Substitutions in a minibinder against an Amycolatopsis PTS sugar transporter subunit IIA

The surface covered by the binder is a mix of helix and loop, with hydrophobic, polar and charged side chains lying close together. It belongs to the PTS sugar transporter subunit IIA of an unclassified Amycolatopsis, and the sequence used may be one domain of that protein. All structures and binding effects described here come from a structure prediction model, and none is a laboratory measurement.

Target sequence: MVCTSHISHLAKRCEIPYGNIAETSFPAYRFPIPQRAPKNAEERTKMMSTRQSALTVHAVHLDVKVASRWEAVAHLGAELERTGAAHTGYADSLVARERRFSTYLGHGIAVPHALHTHDYLLTGEGIVFARFEAPIPWDDEEVSIAVAVAAPASAQVEILCRLTATFLNPGHLDTLATSADPAAIARILQHT

Starting binder sequence: QKKEKEEEEERKIFEKKLKQLKIYKPEFVKKLRKNGGSMSEKEIEKKAEQFKIFVMKAIPAQV

In silico complex, binder last:
């Protein structure tokens, strides 16, 4: 497993209070509403008509700078931990999962997610979106967008299918790839 | 022996994920028909196949 040294590198980067990562990537926007239970009958009916809960978008990060695929995956895993989707150790599971088989979907997009053996670390469900400042080498491909998923194995297929349907919508994909508005991106992902 | 048990467990998880994909592909097609009113059946089938390919790339932990 290659992740030990780069995990500590990412952990140091995450702990810098005024640094490049926390202020540019995370505090600018968090989408607070999707995690809550529906407040009224109208909202409950809307959620039931989709037959699925809205996805919780824990963070949207634009212009993310990382040096490698492994730093990208570890960074996204650390963000799932920081935002309350999972306990410490979940990022290592994302890295371990990526080492088994690439989570590259196509169109410059990867969807890092964990091994089922680490489901016990979950404290929530949801995703973290990152768009990289420059494309990241990913085997023979390049990745510009990564969407990391925190979910038990029983829910992973559903969430990945929902994300895939969004990525195959050209209008949505264009917004995910080009928009400077984290809220617009979060709205698309939440309603995936 | 321990390795064989882990491989069998991973195979079972993969098969379960594949079974779930068979449920969600028709749901995706249903959404395409509802929202893509001008799409031909050929276009719908092409997107349904892309959907399957993309999801299979990301889900399986093939051992």
């Amino acid at each position: 497993m290659v992740c030990t040294s780069h995990i500590s590198h990412l952990a140091k980067r995450c702990e810098i209070p005024y640094g490049n990562i926390a202020e540019t990537s995370f505090p600018a926007y968090r989408f607070p509403i999707p995690q809550r239970a529906p407040k009224n009958a109208e909202e409950r009916t809307k959620m039931m008509s989709t037959r699925q809960s809205a996805l919780t978008v824990h963070a949207v990060h634009l212009d993310v700078k990382v040096a490698s695929r492994w730093e990208a995956v570890a960074h996204l895993g650390a963000e799932l931990e920081r935002t309350g989707a999972a306990h410490t150790g979940y990022a290592d599971s994302l890295v371990a999962r990526e080492r088994r088989f690439s989570t590259y979907l196509g169109h410059g997009i990867a969807v890092p997610h964990a091994l089922h053996t680490h489901d016990y670390l979950l404290t929530g469900e949801g995703i973290v979106f990152a768009r990289f400042e420059a494309p990241i080498p990913w085997d023979d491909e390049e990745v510009s967008i990564a969407v990391a998923v925190a979910a038990p194995a029983s829910a992973q297929v559903e969430i990945l299918c929902r994300l895939t349907a969004t990525f195959l919508n050209p209008g949505h994909l264009d917004t995910l790839a080009t928009s400077a508005d984290p809220a617009a991106i979060a709205r698309i992902l939440q309603h995936t | 022996q321990k390795k064989e048990k882990e491989e069998e467990e991973e195979r079972k998880i993969f098969e379960k994920k594949l079974k779930q994909l068979k449920i969600y592909k028709p749901e995706f097609v249903k959404k395409l028909r509802k929202n893509g009113g001008s799409m031909s059946e050929k276009e719908i089938e092409k997107k349904a196949e892309q959907f399957k390919i993309f999801v299979m790339k990301a889900i399986p932990a093939q051992v």

The binder has 63 residues, with two helices joined by a loop. Each mutant is compared with the baseline, the best design up to that point. Substitutions are always in the binder, and the residues they contact are the target's. The starting design is the first baseline, and the model cannot place it on the target with confidence.

Gly36Tyr puts an aromatic ring in the binder's loop, where the glycine has no assignable contacts. The mutant ranks lower. Its placement is also uncertain, so contacts offer no explanation.

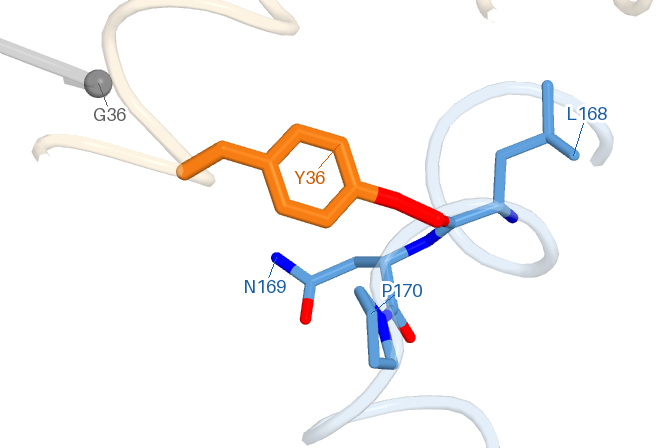
Gly36Tyr near target Leu168, Asn169 and Pro170, with the old side chain in gray, the new one in orange and target residues in blue. Throughout, dashed lines are the polar contacts of just the one model drawn; only those that persist from model to model count as bonds in the text.

Phe28His makes a first-helix ring smaller and more polar, again at a position with no known partner. Binding is predicted to weaken. No reliable pose emerges, and a cost from losing hydrophobic surface is only a guess.

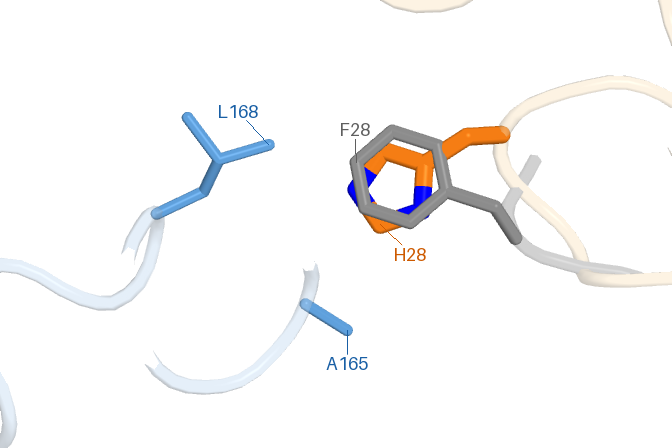
Phe28His beside target Ala165 and Leu168.

Lys57Met removes a charge from the second helix, where the lysine's contacts are likewise undefined. This mutant ranks lower and remains without a dependable pose, leaving the cause open.

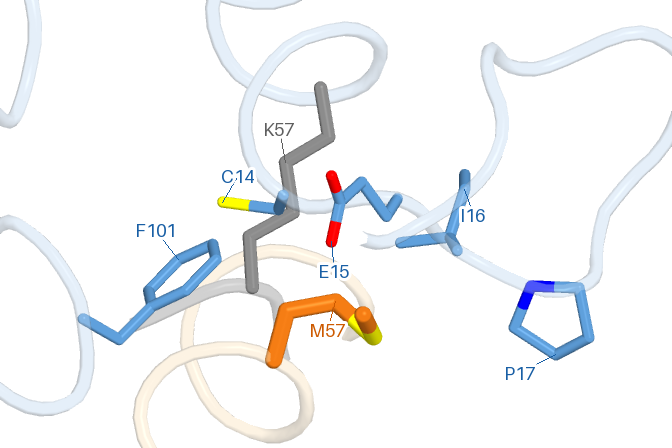
Lys57Met near target Pro17 and Phe101, with the old binder laid onto the new pose.

Pro60Gln replaces a proline with no established contacts near the end of the second helix. It is predicted to strengthen binding greatly and becomes the baseline. The binder now has a defined pose, although Gln60 only grazes Arg97 and Phe101. The benefit probably lies in the backbone, since proline lacks the amide hydrogen that a helix needs and glutamine restores it.

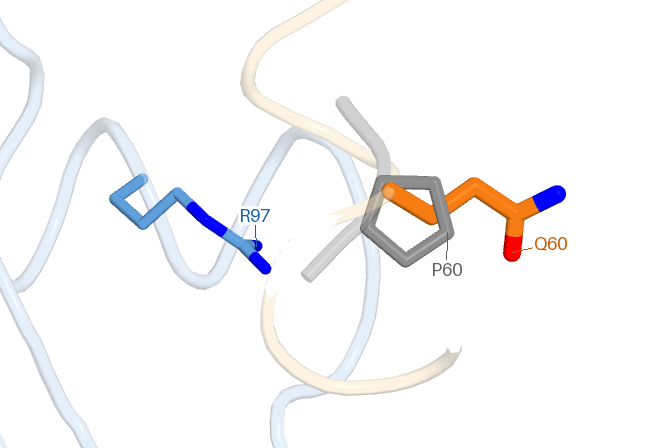
Pro60Gln beside target Arg97.

Glu10His changes a first-helix residue that forms a salt bridge with Arg100. The mutant ranks far lower, and the model loses confidence in the pose. Histidine cannot supply the negative charge, but this result does not separate the loss of the bridge from a poor fit of the ring.

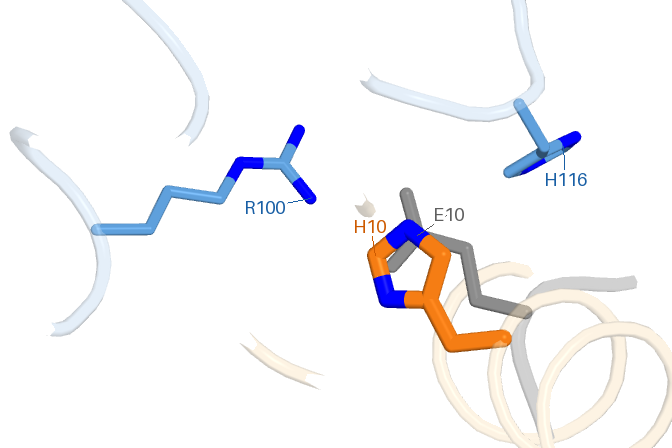
Glu10His near target Arg100 and His116, with the mutant laid onto the earlier pose.

Ala58Leu enlarges a second-helix residue that rests against Leu160 and hydrogen bonds through its backbone to Arg97 and His113. Predicted binding strengthens, and the substitution is carried forward. Leucine keeps those contacts and also reaches Thr103, Leu105, Val111 and His113, apparently filling a largely hydrophobic hollow. Binder Lys57 gains a hydrogen bond to the Leu105 backbone, while binder Lys17 and Phe54 lose contact with Ala153 and Gly106, respectively.

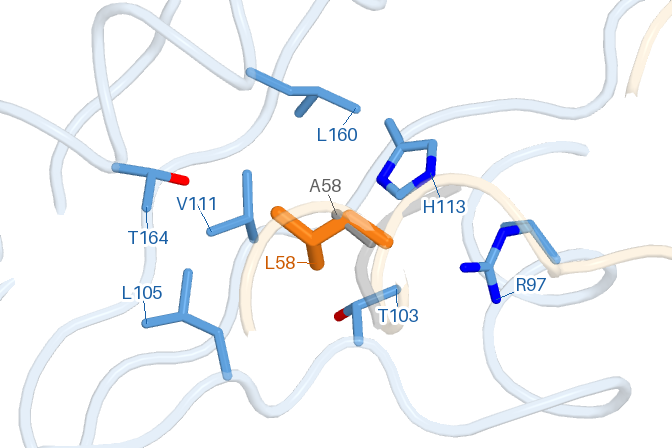
Ala58Leu among target Thr103, Leu105, Val111, His113 and Leu160.

Val63Asn alters the binder's last residue, which has no persistent contact. The result ranks lower. Asparagine brushes Arg100, Leu115 and His116, and binder Gln62 gains a hydrogen bond to His113. However, the Lys57 bond to Leu105 and the Leu58 backbone bond to His113 disappear, a trade that may explain the decline.

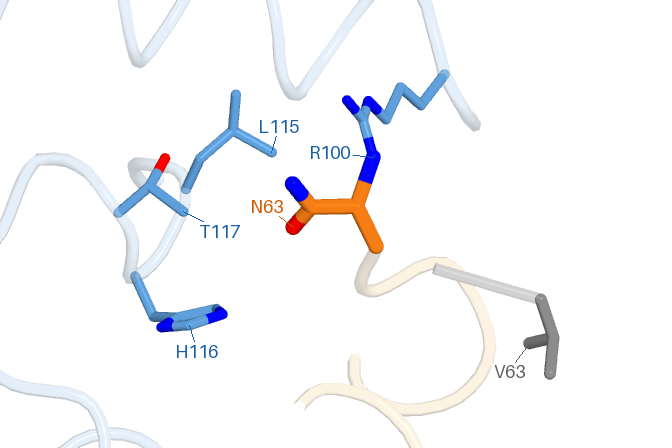
Val63Asn near target Arg100, Leu115 and His116, with the old binder laid onto the new pose.

Phe51Gln replaces a second-helix ring that lies against Cys161, Thr164, Ala165 and Leu168. The model predicts much weaker binding and no longer settles on a pose. This face of the target helix is mostly nonpolar, and an amide is probably a poor cover for it.

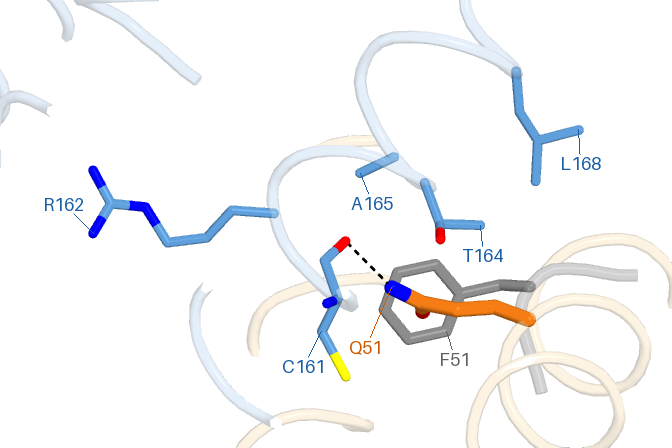
Phe51Gln facing target Cys161, Thr164, Ala165 and Leu168.

Gln50Tyr changes the neighbouring residue, which leans on Leu168. It ranks far below the baseline, with no trustworthy placement. The rigid ring may crowd a spot that accommodates flexible glutamine, though no contacts confirm this.

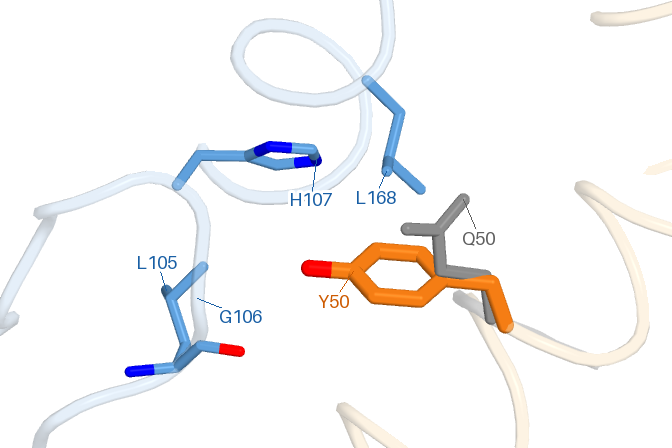
Gln50Tyr near target Leu105, His107 and Leu168, with the mutant laid onto the earlier pose.

Ile13Ala + Lys17Tyr + Tyr24Phe + Phe51Trp spans both helices. In the baseline, Ile13 touches His116, and Lys17 hydrogen bonds to Gln156 and lies against Val157. Tyr24 covers Val157, Glu158 and Cys161, while Phe51 covers the patch from Cys161 to Leu168. The combination is predicted to weaken binding. In a shifted pose, Ala13 hardly reaches His116, Tyr17 meets Ala153 instead, and Phe24 loses Cys161. Trp51 contacts Val157, Cys161 and Thr164, hydrogen bonding to the last. Binder Gln20 and Phe28 gain contacts, but the Arg100 salt bridge and the hold of Lys47 and Gln50 on Leu168 are lost. No single substitution can be blamed.

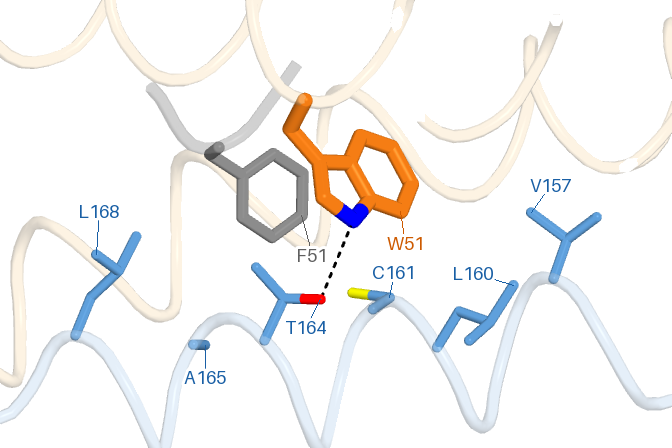
Phe51Trp among target Val157, Cys161, Thr164 and Leu168.

Lys47Gln shortens and neutralizes a second-helix residue that hydrogen bonds to the Leu168 backbone. The mutant ranks far lower. Glutamine touches Leu168 without that bond, and the binder moves. Tyr24, Phe28 and Lys31 gain contacts with Glu158, Thr164 and Ala165, respectively, but the Arg100 salt bridge goes, as do the Gln50 contact with Leu168 and the Phe51 contact with Ala165. The lysine's bond seems to help anchor this particular pose.

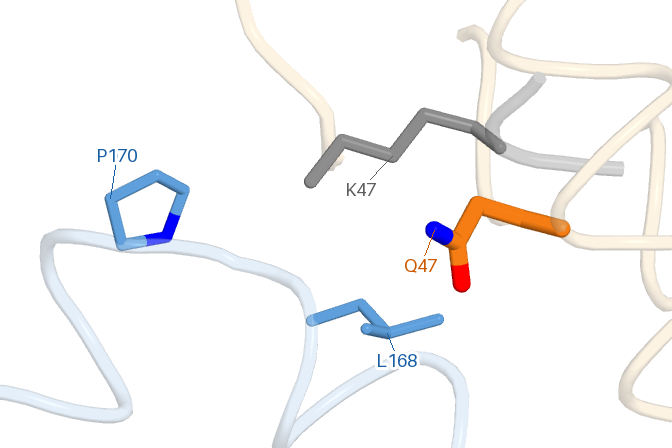
Lys47Gln beside target Leu168 and Pro170.

Lys17Asn + Gln20Glu + Phe28Tyr + Phe54Ala changes four interface residues. Lys17 bonds to Gln156, Gln20 bonds to the Ser154 backbone, and both touch Val157. Phe28 meets Ala165, and Phe54 lies against Leu105, His107, Thr164 and Leu168. Predicted binding weakens sharply, and the pose becomes uncertain. Removing the Phe54 ring and placing a charge near Val157 are both plausible causes, but they cannot be separated here.

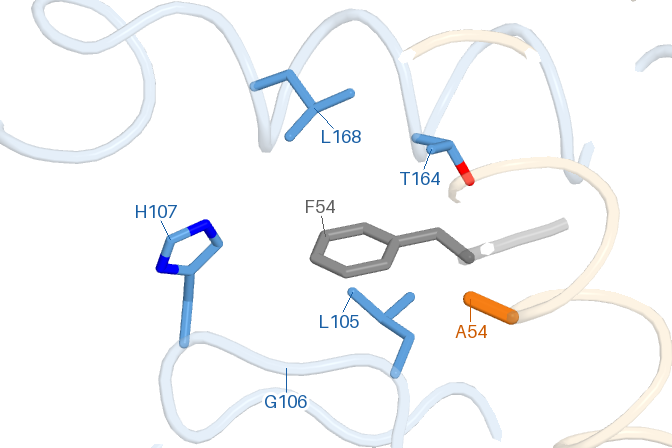
Phe54Ala near target Leu105, His107, Thr164 and Leu168, with the mutant laid onto the earlier pose.

Lys17Tyr alone replaces the lysine that bonds to Gln156 and touches Val157. It ranks far lower. Tyrosine keeps both contacts and adds Ala153, so the local contacts do not explain the drop. The cost may come from the shift in pose, which gains contacts for binder Gln20 and Phe28 but pulls Lys47 and Gln50 off Leu168 and Phe51 off Ala165.

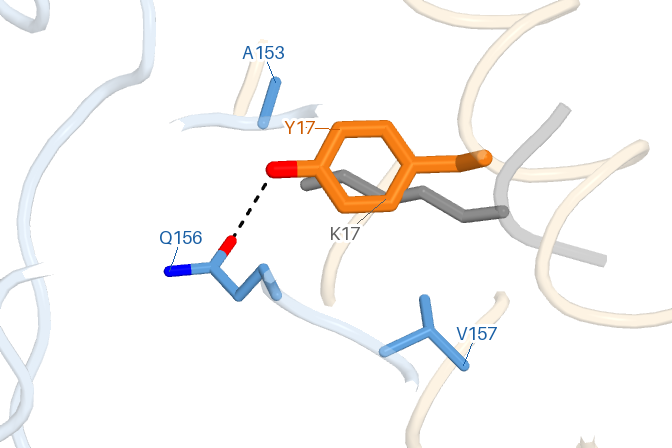
Lys17Tyr beside target Ala153, Gln156 and Val157.

Glu9Asp + Glu10Ile + Ile13Val + Lys17Tyr reworks a stretch of the first helix. Glu9 has no lasting contact, Glu10 pairs with Arg100, Ile13 touches His116, and Lys17 engages Gln156 and Val157. Together the substitutions are predicted to strengthen binding, and all four enter the baseline. Asp9 and Ile10 make no regular contact, Val13 stays on His116, and Tyr17 lies along Ala153, Gln156 and Val157 while bonding to Gln156. As the pose shifts, binder Gln20 gains a contact with Ser154 and hydrogen bonds to the backbones of Ala153 and Val157. The Lys47 bond and Gln50 contact to Leu168 are lost, as is the Phe51 contact with Thr164.

The Arg100 salt bridge is therefore dispensable in this setting. Because Tyr17 alone ranks far lower, its companions presumably help accommodate it, though it is unclear which of them matters.

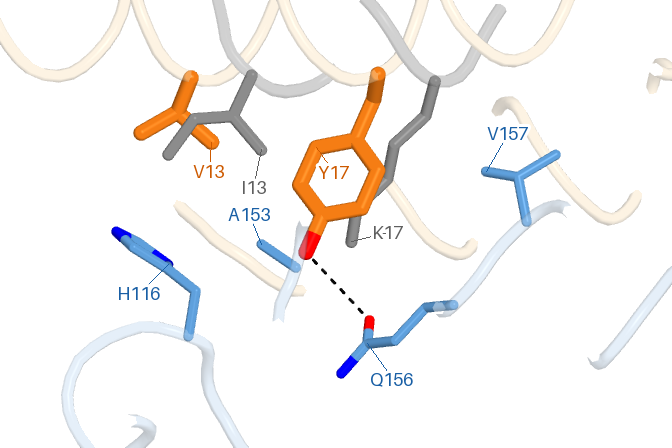
Lys17Tyr and Ile13Val with target His116, Ala153, Gln156 and Val157.

Lys57Arg keeps the charge of a residue that now only skims Phe101. The mutant ranks far below the baseline. Arginine sits more fully against Phe101 and binder Phe51 regains Thr164, but the pose shifts. Tyr17 loses its bond to Gln156, and Gln20 loses Ser154 and its bond to Val157. A local gain appears to be paid for on the other helix.

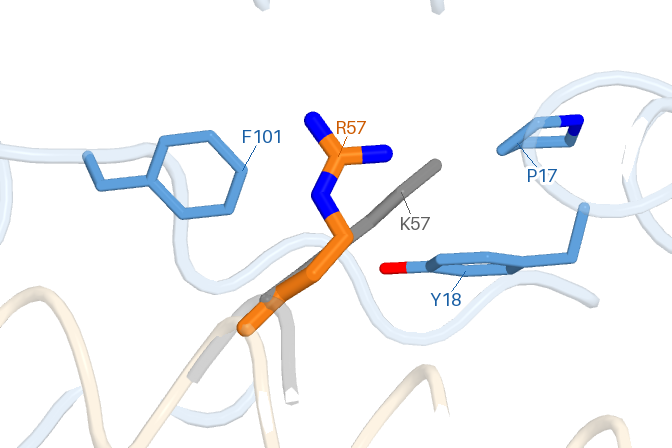
Lys57Arg near target Pro17, Tyr18 and Phe101, with the old binder laid onto the new pose.

Gln20Phe replaces the amide that bonds to the Ala153 and Val157 backbones and touches Ser154 and Val157. Binding is predicted to weaken greatly, and no reliable pose remains. Phenylalanine cannot make those hydrogen bonds, and its bulk probably fits poorly against the target loop.

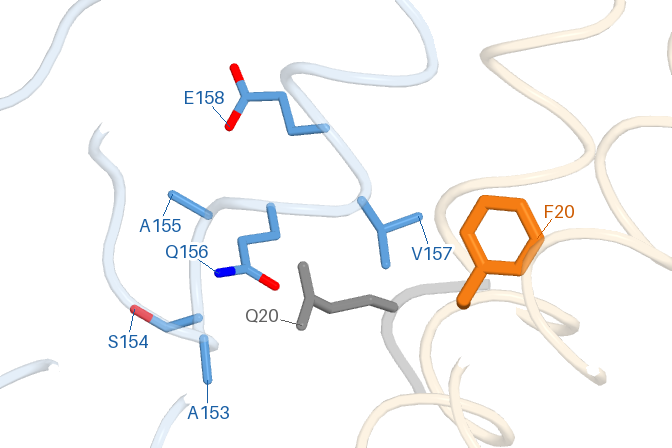
Gln20Phe near target Ala153, Ser154 and Val157, with the mutant laid onto the earlier pose.

Lys47Gln is tried on the present baseline, where the lysine touches Leu168 without a hydrogen bond. The mutant ranks higher and becomes the baseline. Glutamine keeps that contact, and the only other change is that binder Leu58 loses Leu160, so the contacts do not explain the gain. The contrast with the earlier Lys47Gln mutant may arise because there is now no bond to sacrifice.

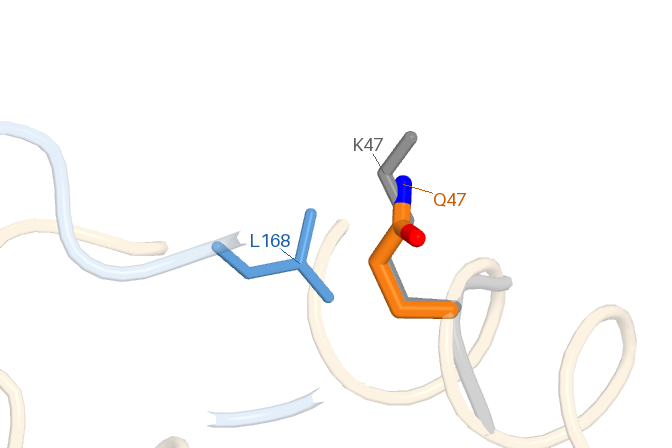
Lys47Gln beside target Leu168, with the old binder laid onto the new pose.

Tyr17Asn + Gln20Glu + Tyr24Lys + Gln62Phe changes both helices. Tyr17 engages Ala153 and Gln156, Gln20 bonds to the Ala153 and Val157 backbones, and Tyr24 covers Val157, Glu158 and Cys161. Gln62 touches Leu115 and hydrogen bonds to Ala114 and His116. The mutant ranks far lower and cannot be placed reliably. Losing aromatic packing and amide hydrogen bonds together is a likely reason, with each substitution's share unknown.

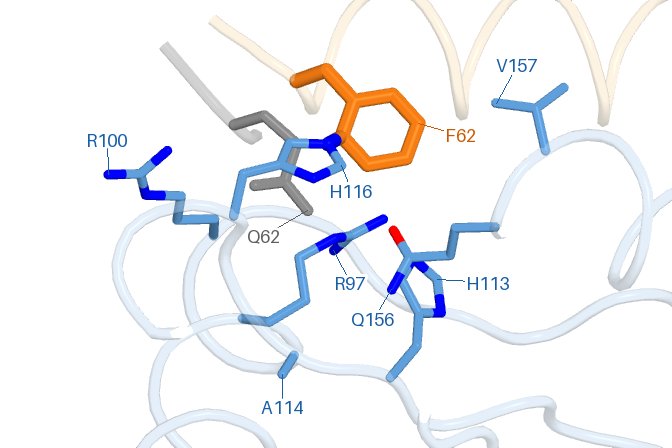
Gln62Phe near target Arg97, His113, Ala114 and His116.

The best design overall carries Glu9Asp + Glu10Ile + Ile13Val + Lys17Tyr + Lys47Gln + Ala58Leu + Pro60Gln. It ranks far higher than the start, and its interface is predicted with confidence.

Final binder sequence: QKKEKEEEDIRKVFEKYLKQLKIYKPEFVKKLRKNGGSMSEKEIEKQAEQFKIFVMKLIQAQV

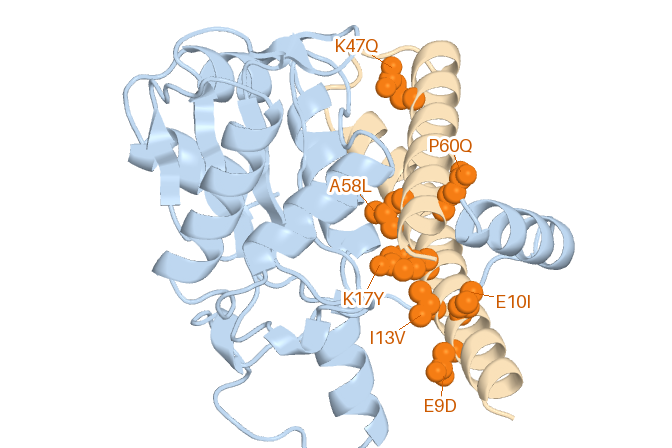
The final complex, with the target in pale blue, the binder in pale orange and the side chains that differ from the start as orange spheres.

The predictions favor hydrophobic cover over the target helix from Val157 to Leu168, supplied by binder Tyr24, Phe28, Leu32, Phe51 and Val55. They also favor nonpolar bulk over Thr103, Leu105, Val111 and His113. In the final model Phe54 covers the first three and Leu58 rests on His113. Around this core, the modelled interface uses hydrogen-bonding side chains, with binder Gln20 at the Ala153 and Val157 backbones, Tyr17 at Gln156, Gln62 at Ala114 and His116, and Asn35 at Ala165 and Asn169. Of these four, only Gln20 is replaced on its own, so the need for the others is less certain.

The predictions disfavor proline at binder position 60, glutamine at 51, the aromatic rings tried at 10, 20 and 50, and methionine or arginine at 57. Tyr17 is favored only alongside the substitutions at 9, 10 and 13, and Gln47 only once that group is in place, so both are best judged in the context of the whole pose.